A proline sat in a loop in the middle of this binding site, with a nanobody serine hydrogen-bonded to its backbone and a tyrosine resting against its ring. The target was an acetaldehyde dehydrogenase from Gammaproteobacteria, or possibly one domain of it, and the site around that proline was built from loops and neighboring stretches of helix.

Target sequence: MNSNQFKIAVIGGGNAGLELLDRLFKAEFVDIIGVADPNPQAPGILLAKEHDILVTMDMYDLLVDSSQIDILIDVTGIKEVRDALRTHMQESGNQHTVIMHERISALLISLFNGMMVSTKASDEFY

Starting nanobody (VHH) sequence: QVQLVESGGGMVQPGGSLRLSCAASGFPIILSSMSWVRRAPGKGPEWVSVIRGYDGATSYADSVEGRFTISRDNAKNTLYLQMNSLKPEDTALYYCARVRSPDNLLDLAYWGQGTQVTVSS

The predicted pose of the binder on its target:
């Protein structure tokens, strides 16, 4: 019901995910739908649980009704995740959701920290 | 569609070994934490082992640690359970599964039909 919020899902709860989530949770214009990482001890998963946000070890749980998501943030840096997300968007016909490449996440986190965050982002896009 | 097919079960004497396989299709196995769960006759499900998505870290139930080894082959999209030093109490139907909840290793997203392991004299 908060139509003035960005509805965001995050794939990846490692250190990069933690950095981004910490700032996202502070924004009143952000509604975090859920966070996925197969590691239940990932720092971003632990932070999300602290904020009573849906967490899952199965990223496909976040894709069941992906059309409700404005921005799907991929911070994994994993080719198989990018391929799976690309395939899902093609097969679902979803024309609403924007996938945020991990390179953009790295840029944003670098700006937050005032120094470049190292990443091995692929040239492949969604 | 997601599909998990277990194989490799059979009858074996105590002290023997078996290797279970789980062929996965519809998703790359590296994306998920994958587990083996077993159901002994007349008992509820018991978590056996898990291998984490991405980094491949493994964990085992106390009852099987040191005897069982979970592994995967990402290129073949297949999960394995090597079972050594088998005991009669390991007799069960063994399932592979995708783990859903970080708080409950028995909260499974998908599971196969299972493969029977029987350990008897």
């Amino acid at each position: 019901m908060n139509s003035n919020q960005f509805k965001i899902a995050v794939i990846g709860g490692g250190n990069a995910g933690l950095e981004l989530l910490d700032r996202l949770f502070k924004a009143e214009f952000v509604d975090i739908i859920g966070v996925a990482d197969p590691n239940p001890q990932a720092p971003g998963i632990l932070l999300a649980k602290e904020h009573d946000i849906l967490v899952t070890m199965d990223m496909y749980d976040l894709l069941v009704d992906s059309s409700q998501i404005d921005i799907l943030i991929d911070v994994t840096g994993i080719k198989e995740v990018r391929d799976a997300l690309r395939t899902h968007m093609q097969e679902s016909g979803n024309q609403h959701t924007v996938i945020m490449h991990e390179r953009i996440s790295a840029l944003l986190i670098s700006l937050f920290n005032g120094m470049m965050v190292s990443t091995k982002a692929s040239d492949e896009f969604y | 569609q997601v599909q998990l097919v277990e194989s490799g079960g059979g009858m074996v004497q105590p002290g023997g070994s078996l290797r279970l396989s789980c062929a996965a299709s519809g998703f790359p196995i590296i994306l998920s934490s994958m587990s083996w769960v077993r159901r002994a006759p007349g008992k509820g499900p018991e978590w056996v082992s898990v291998i984490r998505g991405y980094d491949g870290a493994t964990s085992y139930a106390d009852s099987v640690e040191g005897r069982f080894t979970i592994s995967r082959d990402n290129a073949k999209n297949t999960l394995y359970l090597q079972m050594n030093s088998l005991k009669p109490e390991d007799t069960a139907l063994y399932y592979c599964a995708r783990v859903r909840s970080p708080d409950n290793l028995l909260d499974l997203a998908y599971w196969g039909q299972g493969t029977q392991v029987t350990v008897s004299s």

All structures and binding outcomes here were predicted by computer, and none was measured. In each round, a script made one edit to the parent, meaning the best design so far, and the variant was ranked against that parent. Residues are numbered sequentially along each chain, without an antibody numbering scheme.

## Round 1: Asp103 in CDR3

The first edit was D103L. In the starting design, the binder's Asp103 formed a salt bridge with the target's Lys49, and leucine put an uncharged side chain of similar shape in its place.

The calculation disfavored the edit. It produced no reliable structure of the complex, so the leucine's contacts were unknown. Leucine cannot pair with a lysine's charge, which made the lost salt bridge a plausible cause. The starting design remained the parent.

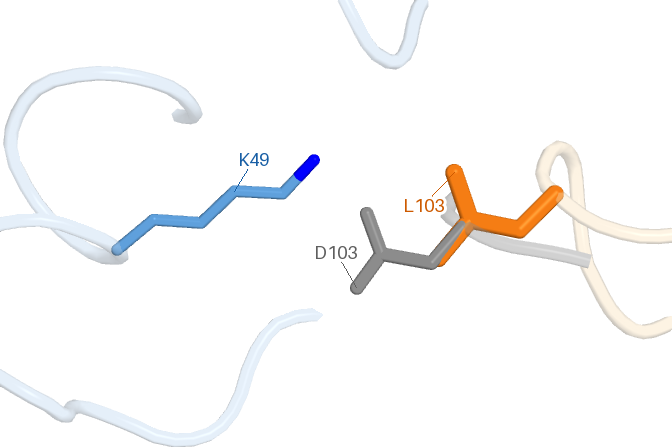
The D103L edit beside the target's Lys49, with the old side chain in gray, the new one in orange and the target residue in blue. Dashes in these pictures mark polar contacts in a single prediction; some don't hold up in repeat predictions, and the text doesn't count them.

## Round 2: Arg100 in CDR3

R100S exchanged a long, positive side chain for a short, neutral one. The binder's Arg100 had used its backbone to make hydrogen bonds to the target's Thr56 and to the backbone of Met57.

The variant was neither favored nor disfavored, and the parent was kept. Ser100 only grazed the target's Thr56, Met57 and Asp61. Because the original bonds came from the main chain, the arginine side chain may have contributed little, although the contacts did not explain why a looser fit carried no cost.

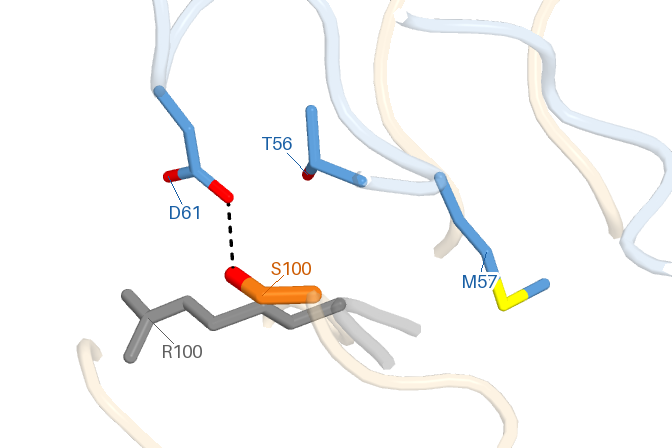
The R100S edit with the target's Thr56, Met57 and Asp61.

## Round 3: Ser33 in CDR1

The binder's Ser33 was hydrogen-bonded to the backbone of Pro38, the target's central proline. S33G removed its side chain altogether.

Glycine was disfavored by the calculation, so serine stayed. The variant could not be placed on the target with confidence. Losing the hydroxyl was one likely cost, and the extra backbone freedom of glycine may have been another.

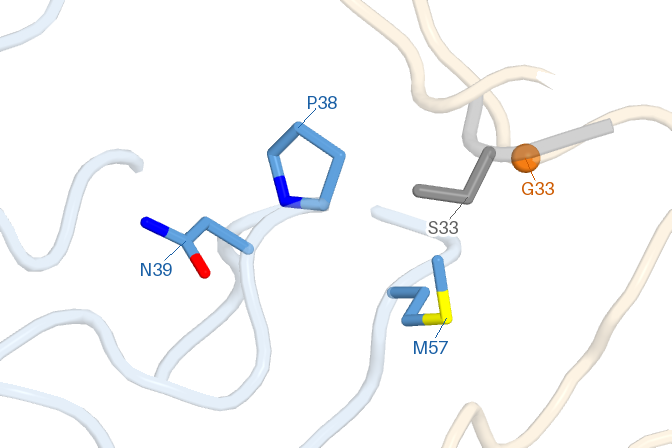
The S33G edit near the target's Pro38, Asn39 and Met57.

## Round 4: Arg52 in CDR2

R52Y put an aromatic ring where the binder's Arg52 had lain against the target's Asn39 and made a hydrogen bond to it.

The calculation strongly favored this edit, and the variant became the new parent. Tyr52 rested against the target's Pro40 and Met57. Proline rings and methionine side chains both pair well with aromatic faces, so this largely nonpolar patch probably suited tyrosine better than a flexible, charged arginine, even at the price of a hydrogen bond.

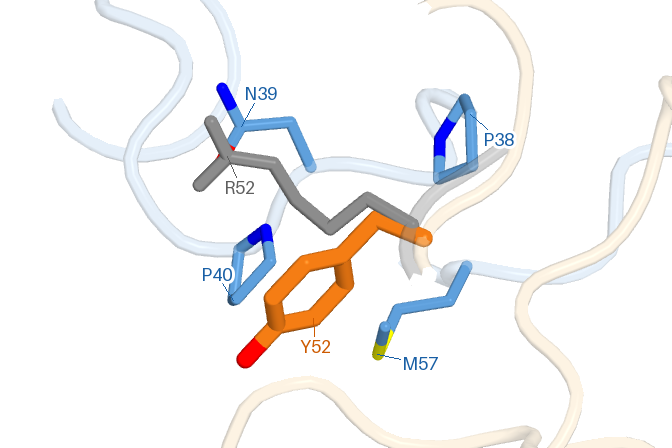
The R52Y edit with the target's Pro38, Asn39, Pro40 and Met57.

## Round 5: Val99 in CDR3

With Tyr52 in place, V99I added one carbon to the binder's Val99, which was in contact with the target's Met57.

The calculation had no real preference between the two, and valine was retained. Ile99 leaned on the same methionine and reached nothing new. Both residues are hydrophobic and branch close to the backbone, so they likely did the same job.

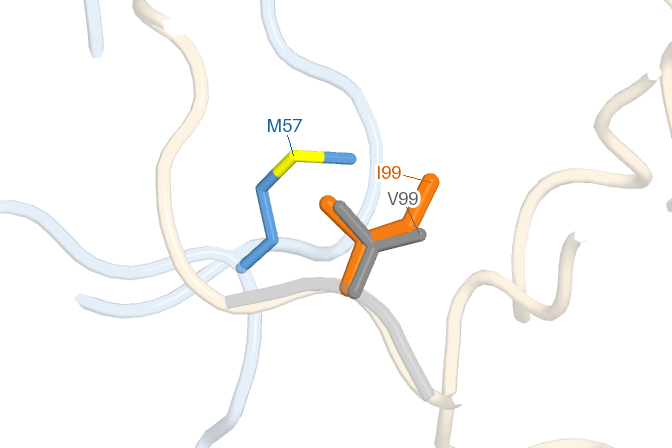
The V99I edit next to the target's Met57.

## Round 6: Ser32 in CDR1

S32Y placed a much larger side chain at the binder's Ser32, which had no consistent contact with the target.

This variant was favored by the calculation and took over as the parent, now carrying both R52Y and S32Y. Tyr32 reached the target's Asp58, and contacts shifted elsewhere too. The binder's Ile30 picked up the target's Ile78, Tyr54 picked up Ile11, and Tyr52 traded Met57 for Asn39. Meanwhile, the binder's Phe27 and Leu31 both let go of the target's Tyr60. The benefit could have come from the ring spanning a gap that serine could not, from the wider resettling, or from both.

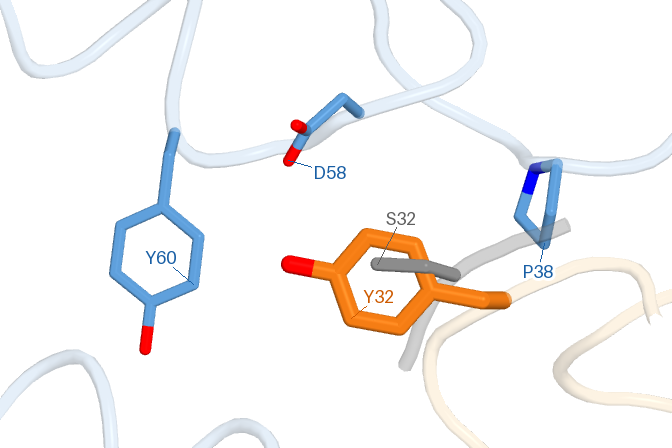
The S32Y edit with the target's Pro38, Asp58 and Tyr60.

## Round 7: Val99 again

In the new parent, the binder's Val99 only brushed the target's Met57. V99D replaced it with a negatively charged residue of similar size.

The edit was disfavored and was not carried forward. Asp99 made no lasting contact with the target. So light a touch seemed little to lose, which suggested that the charge was the problem. Valine and isoleucine could both sit comfortably near a methionine, whereas aspartate is costly to shield from water without a polar partner.

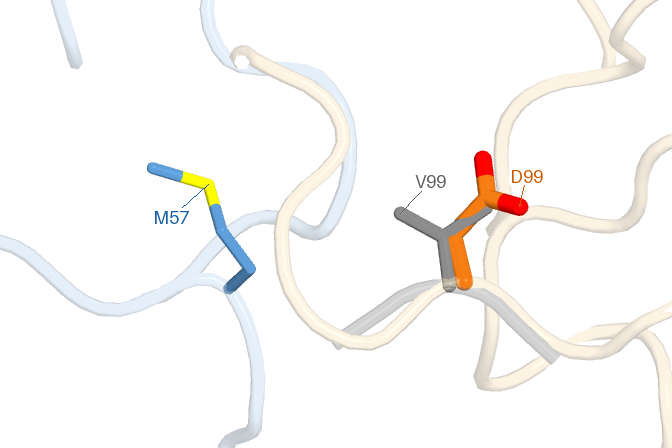
The V99D edit and the target's Met57.

## Round 8: Asp55 in CDR2

D55I swapped a charged residue for a hydrophobic one. The binder's Asp55 had made only glancing contact with the target's Asn39.

The calculation favored the parent over this variant. Ile55 found new partners in Ala121 and Tyr126, near the end of the target chain, but the binder's neighboring Tyr54 lost its contacts with the target's Ile11 and Gly12. The isoleucine may have drawn CDR2 toward the new patch and partly unseated the tyrosine, giving up more than it gained.

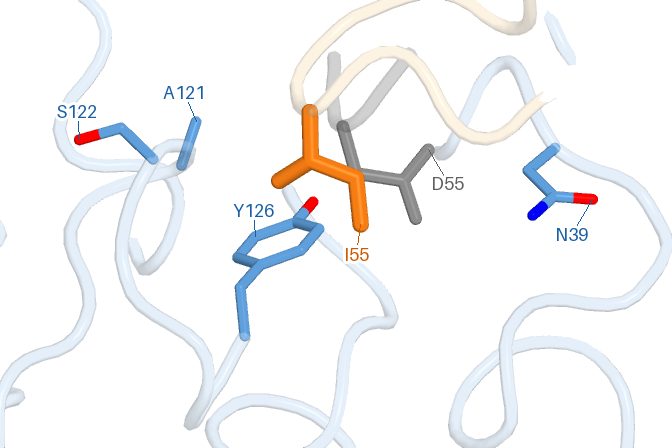
The D55I edit with the target's Asn39, Ala121, Ser122 and Tyr126.

## Round 9: Leu31 in CDR1

The binder's Leu31 lay against Glu80 and Val81, both in a target helix. L31N kept roughly the same shape while turning the nonpolar tip into an amide.

Asparagine was heavily disfavored by the calculation, and leucine stayed. No trustworthy model of the complex emerged to show why. A reasonable inference was that Val81 and the carbon stretch of Glu80 offered a greasy surface, where an amide would shed water and get little in return.

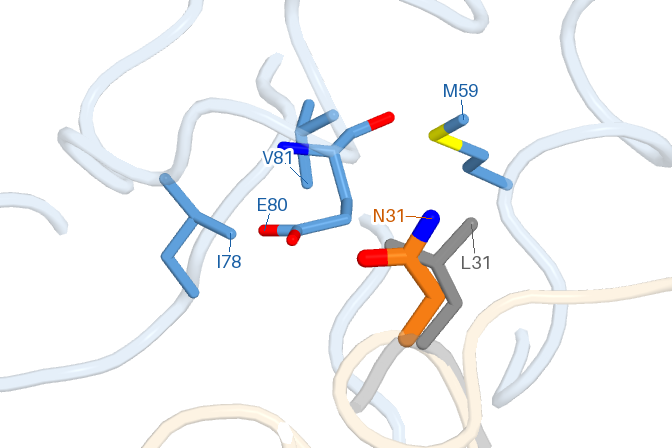
The L31N edit near the target's Met59, Ile78, Glu80 and Val81.

## Round 10: Ile30 in CDR1

One position earlier in the binder, Ile30 touched the target's Ile78 and Glu80. I30Q made this side chain longer, more flexible and polar.

The calculation disfavored the change, leaving the parent as it was. Gln30 still met Ile78 but no longer lay against Glu80. A compact hydrophobic residue probably covered this junction of loop and helix better than glutamine could.

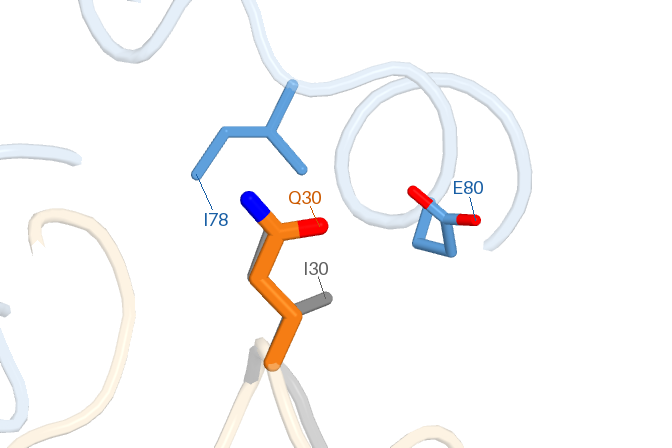
The I30Q edit with the target's Ile78 and Glu80.

## Round 11: Pro102 in CDR3

P102T replaced the binder's Pro102, whose ring sat against the target's Pro40 and Met57, with a small branched residue bearing a hydroxyl.

Variant and parent came out about level in the calculation, so proline was kept. Thr102 held on to the same target residues. Modest bulk appeared to be enough here, with no special need for proline's rigid backbone.

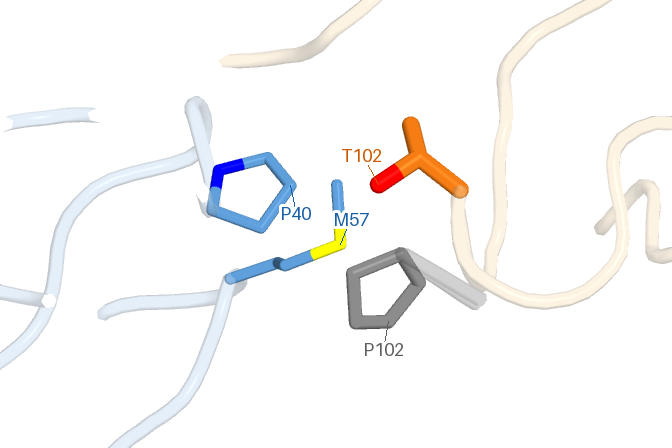
The P102T edit beside the target's Pro40 and Met57.

## Round 12: Leu31 again

L31F returned to the binder leucine that rested on the target's Glu80 and Val81, this time with a larger, aromatic side chain.

Phenylalanine was disfavored, and the parent stood. Phe31 kept leucine's partners and added the target's Met59, Tyr60 and Ala84, while the binder's Pro28 lost contact with Glu80. The ring may have nudged the rest of CDR1 out of position despite touching more of the target itself. Together with L31N, this suggested that both polarity and size mattered here, with polarity the greater penalty.

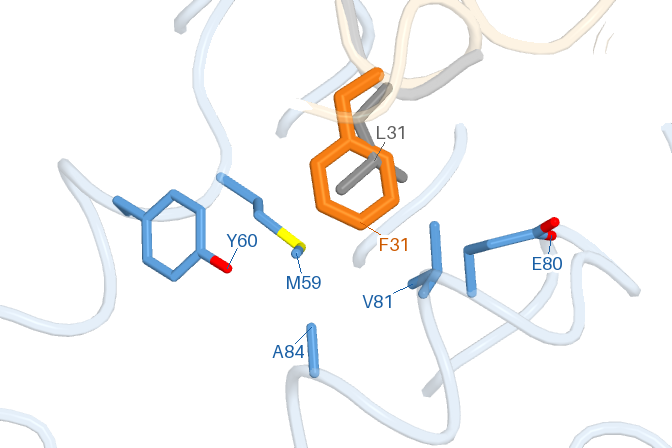
The L31F edit with the target's Met59, Tyr60, Glu80, Val81 and Ala84.

## Round 13: Gly53 in CDR2

The binder's Gly53, between Tyr52 and Tyr54, was only just in touch with the target's Pro38. G53S gave it a small polar side chain.

The calculation disfavored this edit by a wide margin, and it was dropped. Ser53 pressed against Pro38, and the binder's Asp55 gained a hydrogen bond to the target's Asn39. Those added contacts did not explain the result. Glycine may have allowed a backbone shape, or a close approach to the proline, that serine could not match without strain.

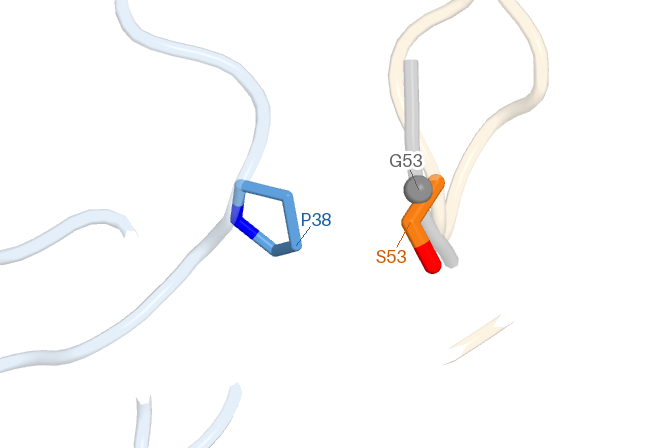
The G53S edit next to the target's Pro38.

## Round 14: Ser33 again

S33F put a bulky ring in place of the binder serine that was hydrogen-bonded to the backbone of the target's Pro38.

The variant was strongly disfavored and did not replace the parent. Its position on the target was too uncertain to read contacts from. Like glycine, phenylalanine lacks the hydroxyl, and it probably also crowded the target loop. Both results fit a tight space suited to a small hydrogen-bonding residue.

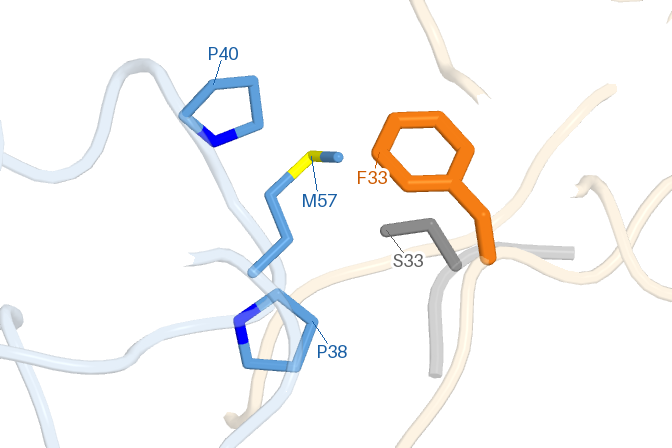
The S33F edit near the target's Pro38, Pro40 and Met57.

## Round 15: Tyr54 in CDR2

Y54L substituted a smaller hydrophobic residue for the binder's Tyr54, which nestled among the target's Ile11, Gly12, Asp37, Pro38, Thr76, Ile78 and Val81.

Leucine was disfavored by the calculation, so tyrosine remained. Leu54 touched only Pro38 and Ile78. New hydrogen bonds formed from the binder's Tyr32 and Asp55 to the target's Asp58 and Asn39, respectively, but they apparently could not make up for a partly emptied pocket.

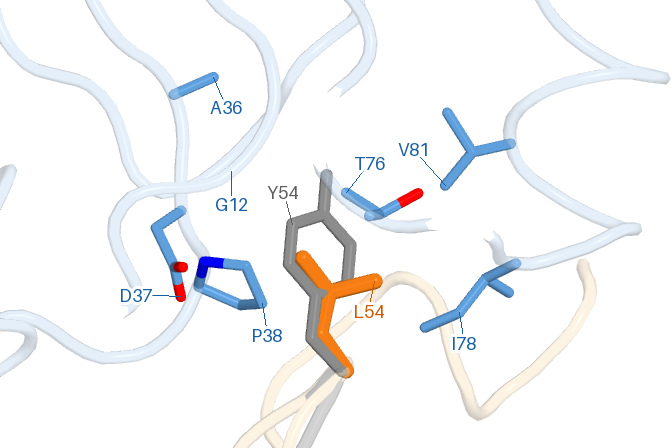
The Y54L edit with the target's Gly12, Ala36, Asp37, Pro38, Thr76, Ile78 and Val81.

## Round 16: Tyr54 again

Y54I placed isoleucine at the same binder position, where tyrosine reached from the target's Pro38 and Ile78 to Ile11 and Gly12.

The calculation sharply disfavored the edit. Ile54 retained only Pro38. The binder's Asp55 again bonded to the target's Asn39, but it also came close to the negative charge of Asp37. Isoleucine branches nearer the backbone than leucine does, so it probably filled even less of the pocket, and repulsion between the aspartates may have added to the cost.

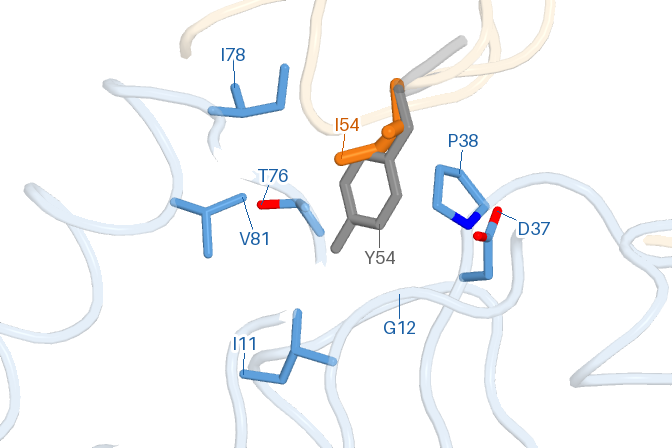
The Y54I edit with the target's Ile11, Gly12, Asp37, Pro38, Thr76, Ile78 and Val81.

## The final design

The best design in the series was the parent from round 6, carrying R52Y and S32Y. The calculation strongly favored it over the start, and its interface was predicted with moderate confidence.

Final sequence: QVQLVESGGGMVQPGGSLRLSCAASGFPIILYSMSWVRRAPGKGPEWVSVIYGYDGATSYADSVEGRFTISRDNAKNTLYLQMNSLKPEDTALYYCARVRSPDNLLDLAYWGQGTQVTVSS

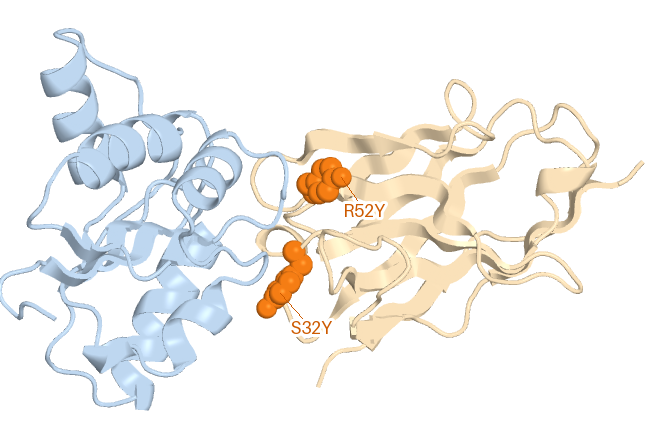
The whole final complex, with the target in pale blue, the binder in pale orange and the side chains changed by S32Y and R52Y as orange spheres.

## What this target wanted from a binder

The predictions favored aromatic rings around the target's Pro38 loop. The binder's Tyr54 made the broadest contact, filling the pocket between Ile11, Pro38 and Ile78. Tyr52 covered the target's Asn39 and Pro40, and Tyr32 extended to Asp58. Next to these rings, small residues were preferred: glycine at binder position 53, and serine at 33 with its hydrogen bond to the Pro38 backbone.

Against the target's Ile78, Glu80 and Val81, the predictions favored medium-sized aliphatic side chains at binder positions 30 and 31, with Pro28 alongside. CDR3 was more tolerant, accepting isoleucine at 99, serine at 100 or threonine at 102 with little change. Aspartate was preferred to the hydrophobic residues tried at 55 and 103, although neither aspartate was among the final design's main contacts.

The edits to avoid, by these predictions, were those that put polar residues at binder positions 30 or 31, a negative charge at 99, extra bulk at 31, 33 or 53, glycine at 33, or a smaller aliphatic residue at 54. Several disfavored variants gained contacts, so touching more of the target was not enough to improve predicted binding.